Mutating a helical minibinder against a Diorhabda IAP repeat protein

A phenylalanine stood out on the helical surface of the target, baculoviral IAP repeat-containing protein 5-like from Diorhabda, amid a strip of leucines and isoleucines bordered by charged side chains. A 71-residue minibinder laid two helices along this strip.

Target sequence: MDTLKLFEESLLYFYEEVRVNTYKNWIFDNSSDCNVEKMAEAGFIFVGDEDEPDAVKCFFCNKHLDGWESTDNPWKEHLKHAPNCSFAKLETSQNNITLDQALKLRRDYLINILNAHFNDIDNELTNTLKKAKVQIKKS

Starting binder: NSFSELLKKLETSFLIFFILFEEFIDEIEESGNGSGGDEAQSQINELFEIFDFFYRRFKRLIKRLREAIED

Modelled complex:
Amino acid sequence: MDTLKLFEESLLYFYEEVRVNTYKNWIFDNSSDCNVEKMAEAGFIFVGDEDEPDAVKCFFCNKHLDGWESTDNPWKEHLKHAPNCSFAKLETSQNNITLDQALKLRRDYLINILNAHFNDIDNELTNTLKKAKVQIKKS
Amino acid sequence: NSFSELLKKLETSFLIFFILFEEFIDEIEESGNGSGGDEAQSQINELFEIFDFFYRRFKRLIKRLREAIED
């Protein structure tokens, strides 16, 4: 139920417009190299608040970044800090890639989402089994 | 019943995975009609390998849950 909703919401972040709409009170304006449009293009969603006003994460590889400066290139920072991220390796808008690149990207995204959901279920089961084993020992 | 809730979550997740898997295969087949099909078939084969990996993981989790419910 809650896991299913999170799975569905994760799929929405594949859309660049959805990523743009995550930004609230972003501290860099349109003249900056790391403005909202450029950040979203490079795969970042906003996860910050008043205390961390420039905290972002990649929707695809979940890499968290902060400490941005107005001249930072979002694609270069993404690839530098997450060199194995298939999305970062695009180094261009997902609207400009070939069909083959788009299909491989969608395949990798599906794998990433499925791993996250099965890992969550594995963790819940493991924790529930630990509780059951403790109760058995008490008897 | 926490084990029953986990079983429902697992079954729901696998149904969603199966639906997305079939939709993705359909999109690849539609995209590949113009290219002669070789790259589309290769991508479909890779998707079946991915499906098999997660299906095996699903079966292992089902087994663990059934064993836990027996307790």

All structures and binding outcomes here were predicted by computer, and none was measured. Each variant was made from, and compared with, the best design so far, called the current lead. Mutations always refer to the binder.

1. The S2L, F24K, E27L variant was predicted to be less able to bind the target, and it could not be placed reliably. In the starting binder's first helix, S2 had grazed target T128, F24 had rested on target L103, R106 and R107, and E27 had formed a salt bridge with R106. Removing the acid while adding a lysine beside these arginines may have created repulsion.

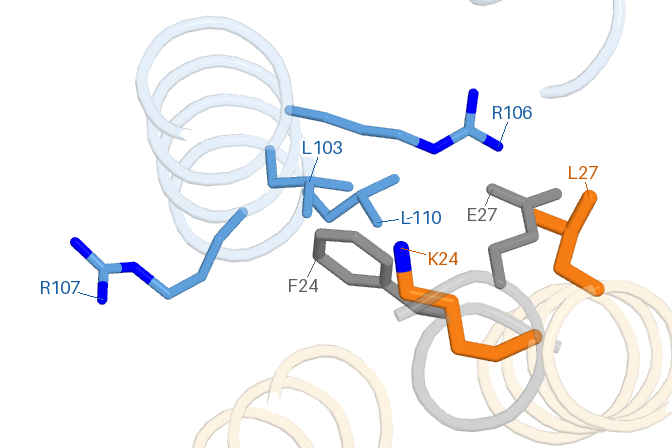
F24K and E27L near target L103, R106 and R107, with old side chains gray, new ones orange and target residues blue. Only one of the repeated predictions is pictured each time, with dashes for its possible hydrogen bonds; the text counts only contacts that most of the models share.

2. L20H with F24L made predicted binding much stronger. Both sat in the first helix, where H20 kept the leucine's contacts with target L11 and L110 but left F7, and L24 stayed against target R106 and R107 but left L103. Binder S13 now reached target F7, and binder L47 reached target R107. A smaller residue at 24 may have let the helices settle, although neither mutation was tested alone. This variant became the current lead.

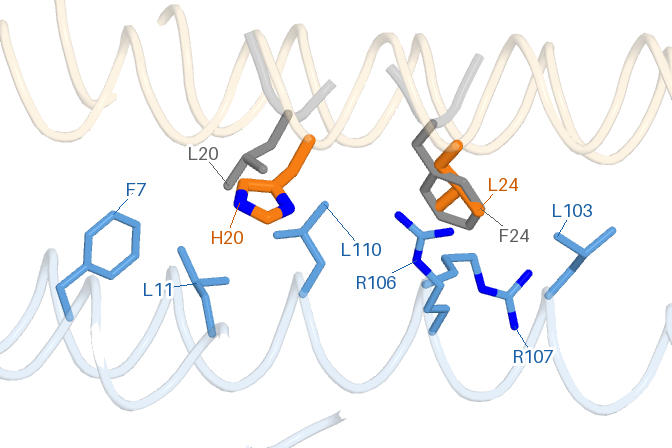
F24L and L20H with target F7, L11, L103, R106, R107 and L110.

3. In the L24F, R57L variant, modelled recognition of the target was far poorer. The restored phenylalanine regained target L103, while binder H20 lost target L110. In the second helix, L57 still touched target F118 but could not replace arginine's hydrogen bond to target N119 or its salt bridge to D122. Either the returning bulk or the missing polar bonds could have been responsible.

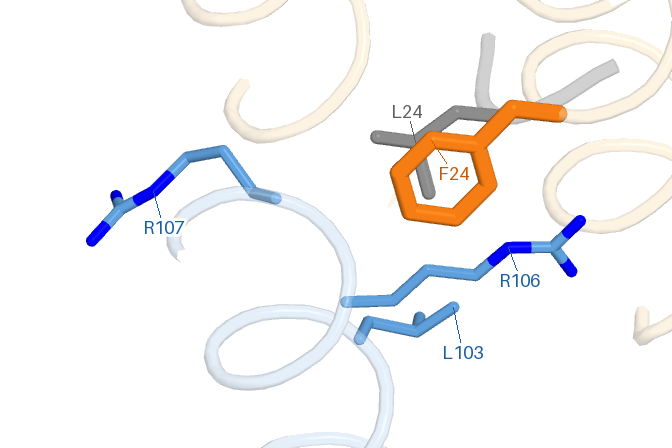
L24F beside target L103, R106 and R107.

4. For predicted binding, I16M with R57F was harmful. Methionine in the first helix added target L4 to isoleucine's contacts with F7 and E8. F57 lay against target F118 but, like leucine, gave up the bonds to N119 and D122, suggesting that hydrophobic contact was a poor substitute for arginine here.

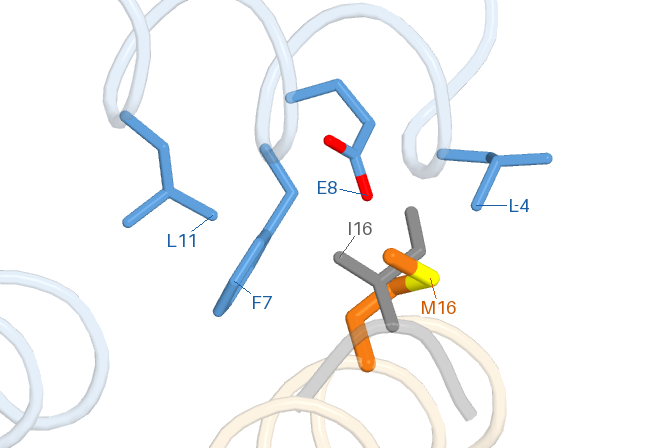
I16M among target L4, F7, E8 and L11.

5. With I16T and E27L, binding was expected to get much worse. T16 touched target L4 and F7 instead of F7 and E8, offering less nonpolar surface. L27 only brushed target L103 and R106, and the salt bridge to R106 was gone, a plausible cost given that E27L had also featured in variant 1.

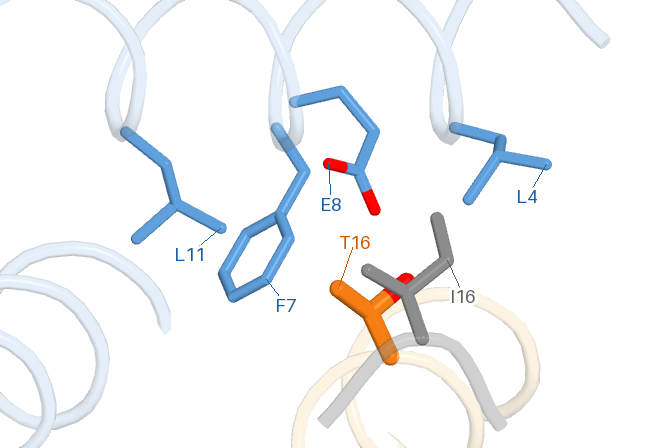
I16T among target L4, F7, E8 and L11.

6. Taken together, I16L and F54Q appeared to favor binding in the model. L16 met target L4 and F7, as threonine had, but with a wholly nonpolar side chain. In the second helix, F54 had covered target L114, N115 and F118; glutamine kept L114, released F118 and hydrogen-bonded to N115. Pairing amide with amide probably suited this polar border. Both mutations entered the current lead.

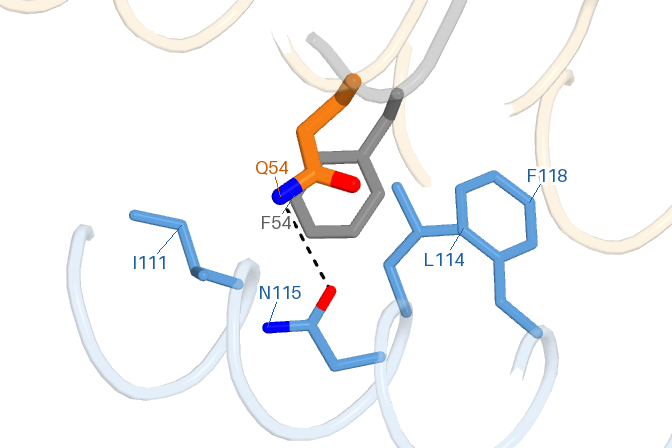
F54Q with target I111, L114, N115 and F118.

7. The K9R, S13A, F21M variant was predicted to be better able to bind the target. Along the first helix, R9 preserved lysine's contact with target I121 and salt bridge to E124, while A13 stayed against target H117 without serine's hydrogen bond. M21 settled onto target L110, which phenylalanine had only skimmed, and binder F17 gained target I111. Methionine's flexibility and alanine's preference for helices may both have helped. All three mutations were carried into the current lead.

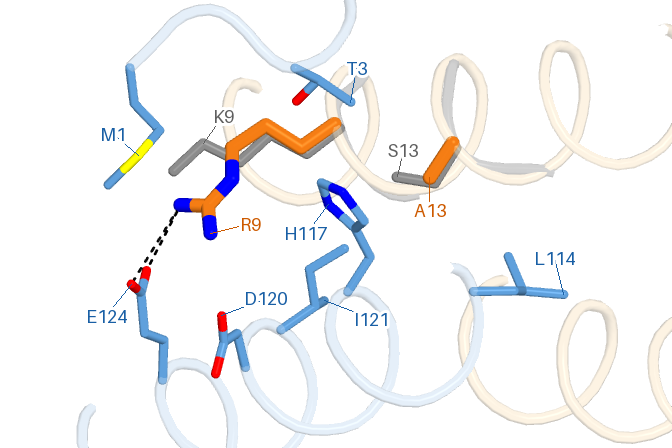
K9R and S13A near target H117, I121 and E124.

8. M21T, R64W and L65V made predicted binding much weaker. The shorter T21 and V65 scarcely reached their respective target partners, L110 and L125. Late in the second helix, W64 spread across target D122, L125, T126 and L129, but sacrificed arginine's salt bridge to D122 and hydrogen bond to T126. The broad ring evidently did not make up for the combined losses.

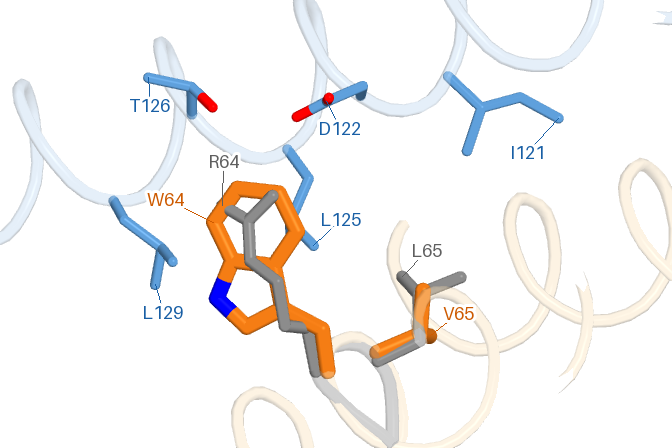
R64W and L65V with target D122, L125, T126 and L129.

9. In the Q43I, I50V variant, computed recognition was poorer. Both positions lay in the second helix. I43 could not make glutamine's hydrogen bond to target D100 and only grazed that region, while V50, one carbon shorter than isoleucine, kept target I111 but lost R107. Either loss might have loosened the helix's hold.

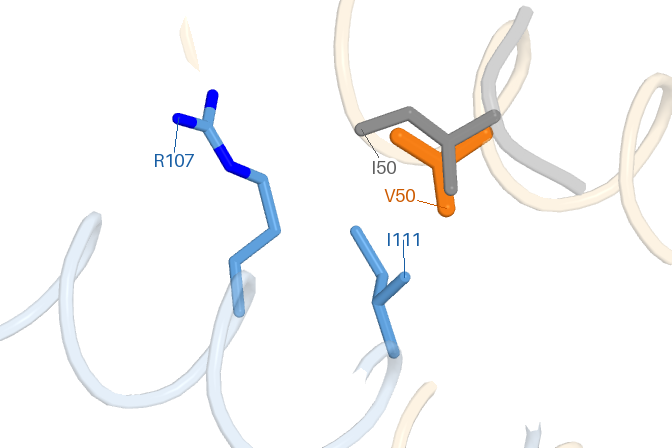
I50V beside target R107 and I111.

10. For predicted binding, S35L with E46N was inconsequential. In the loop between the binder's helices, serine had lacked a steady partner, whereas leucine reached target L99 and D100. In the second helix, N46 lost glutamate's salt bridge to target R107. The effects may have cancelled, or both may have been small, and neither mutation was kept.

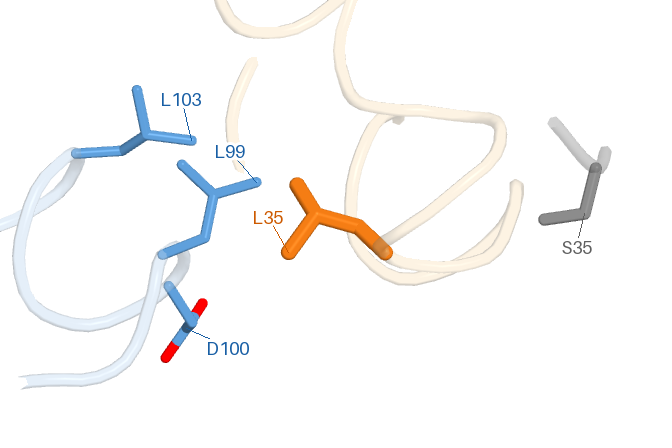
S35L near target L99, D100 and L103, with the old binder superimposed on the new pose.

11. With R9A and F14A, binding was expected to get much worse, and no dependable complex emerged. Binder R9 had engaged target I121 and E124, and binder F14 had rested on target L114. Cutting both back to methyl groups presumably deprived the first helix of charge pairing and hydrophobic support at once.

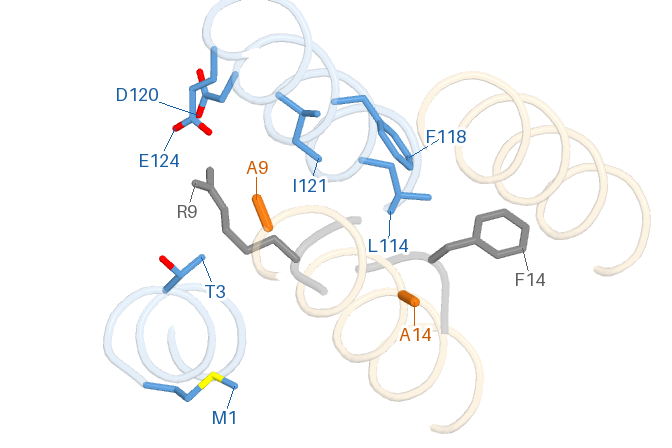
R9A and F14A near target L114, I121 and E124.

12. As a pair, R57M and F58T appeared to disfavor binding strongly in the model, leaving the binder's placement uncertain. Both original residues had contacted target F118, and R57 had also hydrogen-bonded to target N119. Methionine could not reproduce that bond, and threonine probably offered too little surface to the target's ring.

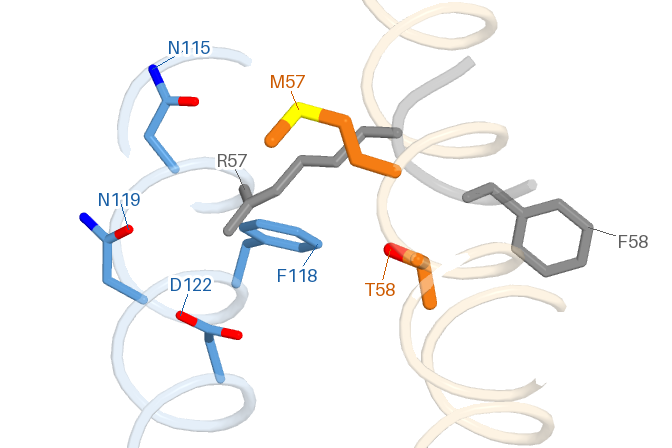
R57M and F58T with target N115, F118, N119 and D122.

13. The S2K, K8E, S31N variant was predicted to be less able to bind the target. In the first helix, K2 exchanged serine's faint contact with target T128 for a salt bridge to E124, and N31 leaned more firmly on target L99. Binder position 8 had no steady partner before or after. These contacts did not explain the decline.

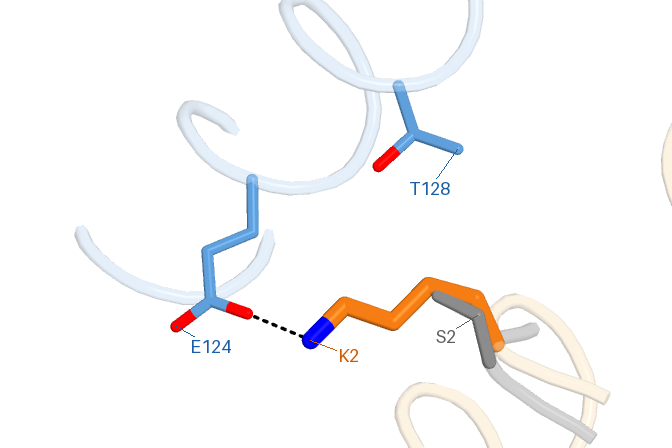
S2K near target E124 and T128.

14. S4K with S35L made essentially no difference to predicted binding. Binder position 4 remained out of steady contact, while L35 in the loop touched target L99, D100 and L103. Binder E39 and Q43 also reached target K104. As in variant 10, extra loop contact brought no net benefit, perhaps because a flexible segment is costly to immobilize, and the current lead stood.

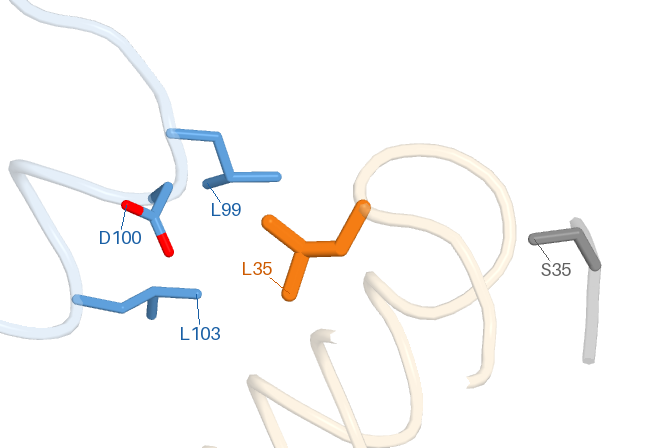
S35L against target L99, D100 and L103, with the old binder overlaid on the new pose.

15. In the S2K, K59Q variant, modelled recognition was intact, at about the current lead's level. Binder K2 again paired with target E124, and position 59 in the second helix stayed clear of the target. The new salt bridge may have added little because binder R9 already served that glutamate. Neither mutation was retained.

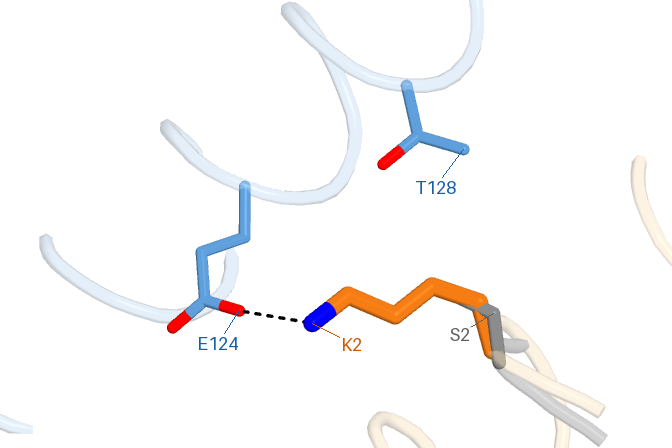
S2K with target E124 and T128.

16. For predicted binding, the combination of S2K, L47F and R66I was very harmful, and no trustworthy pose was found. S2K had been tolerated in variant 15, and binder R66 had lacked a steady target partner. Suspicion therefore fell on position 47 in the second helix, where a ring might have crowded the space leucine occupied against target R107, although R66I could have affected the fold.

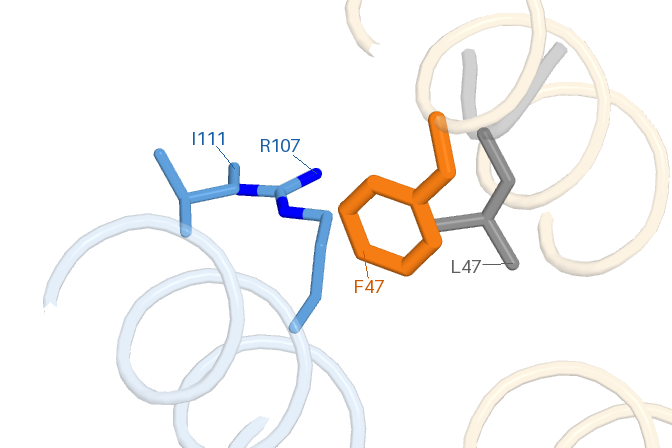
L47F near target R107 and I111, with the variant superimposed on the earlier design's pose.

17. With T12N and L47D, binding was expected to get much worse, and the binder's position became unclear. Binder T12 had touched target T3, and binder L47 had lain against target R107. Aspartate might seem a natural partner for arginine, but the result hinted that this position needed leucine's shape and nonpolar surface. T12N could also have contributed.

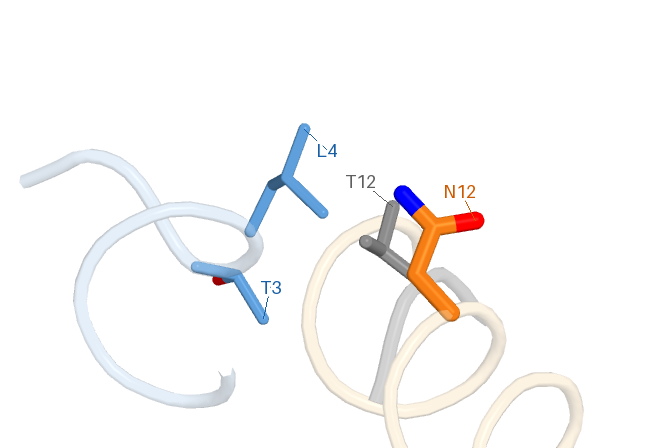
T12N near target T3 and L4, with the variant overlaid on the earlier design's pose.

18. Taken together, F14W and L65F appeared to disfavor binding strongly in the model. W14 retained the contact with target L114, and F65 added target I121 to leucine's contact with L125. The contacts alone did not account for the drop, though larger rings may have strained the packing of the binder's helices.

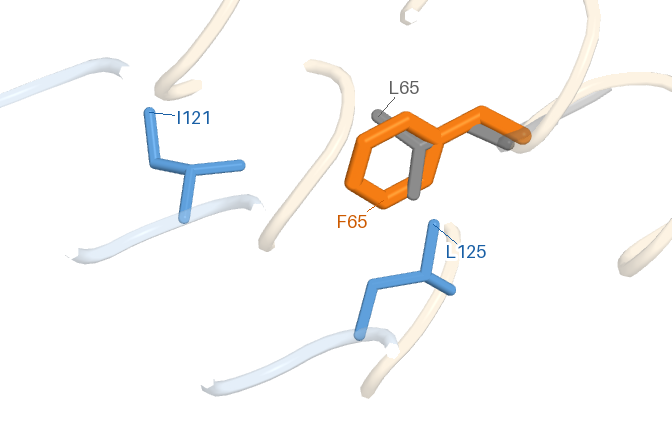
L65F beside target I121 and L125.

19. The H20T, E39R variant was predicted to be far less able to bind the target, with no reliable placement. In the current lead, H20 hydrogen-bonded to target E8 and contacted L11 and L110, a span probably beyond threonine. E39R removed an acid from near target D100, which looked helpful in principle, but any benefit was not apparent in this pairing.

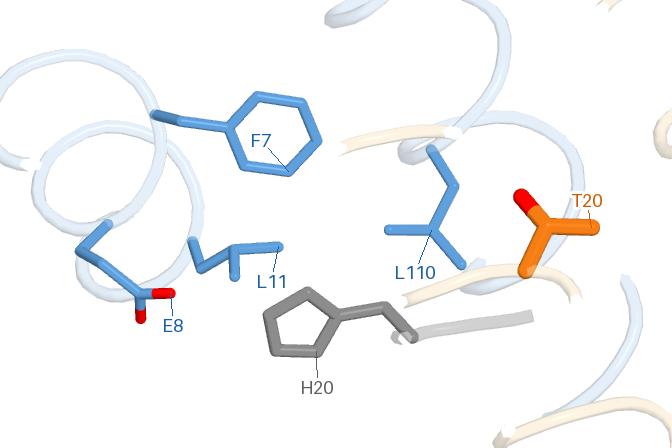
H20T near target F7, E8, L11 and L110, with the variant placed on the earlier design's pose.

The best design overall was variant 7, carrying K9R, S13A, I16L, L20H, F21M, F24L and F54Q. It was predicted to bind far better than the starting binder, with a confidently modelled interface.

Final binder: NSFSELLKRLETAFLLFFIHMEELIDEIEESGNGSGGDEAQSQINELFEIFDFQYRRFKRLIKRLREAIED

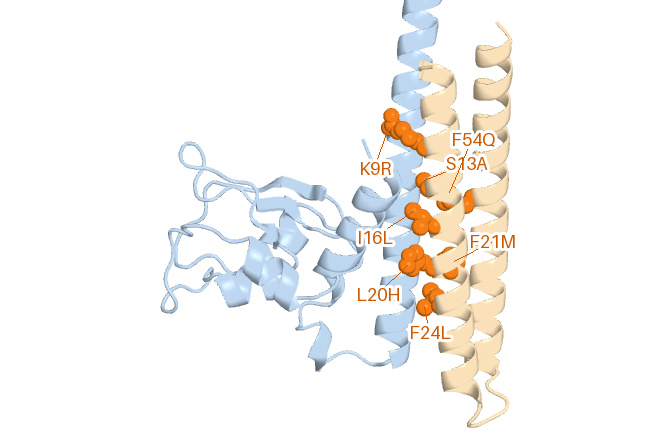
The final complex, with the target pale blue, the binder pale orange and side chains that differ from the start shown as orange spheres.

The predictions favored close-fitting nonpolar side chains along the target's hydrophobic strip. Binder L16 covered target L4 and F7; F14, F17 and M21 covered target L110, I111 and L114; L10, F58 and L61 surrounded target F118; and F3, L6 and L65 met target L125. Against target R107, the preferred designs had aliphatic residues at binder positions 24, 47 and 50.

At the borders, the predictions favored matched polar partners: binder R9 for target E124, H20 for E8, E27 for R106, Q43 for D100, Q54 for N115, R57 for N119, and R64 for D122 and T126. They argued against making binder positions 27, 43, 57 or 64 hydrophobic, and against either shrinking or enlarging 14 and 65, while extra contacts from positions 2 and 35 offered no evident gain. Because every variant combined mutations, these preferences remained inferences about the individual positions.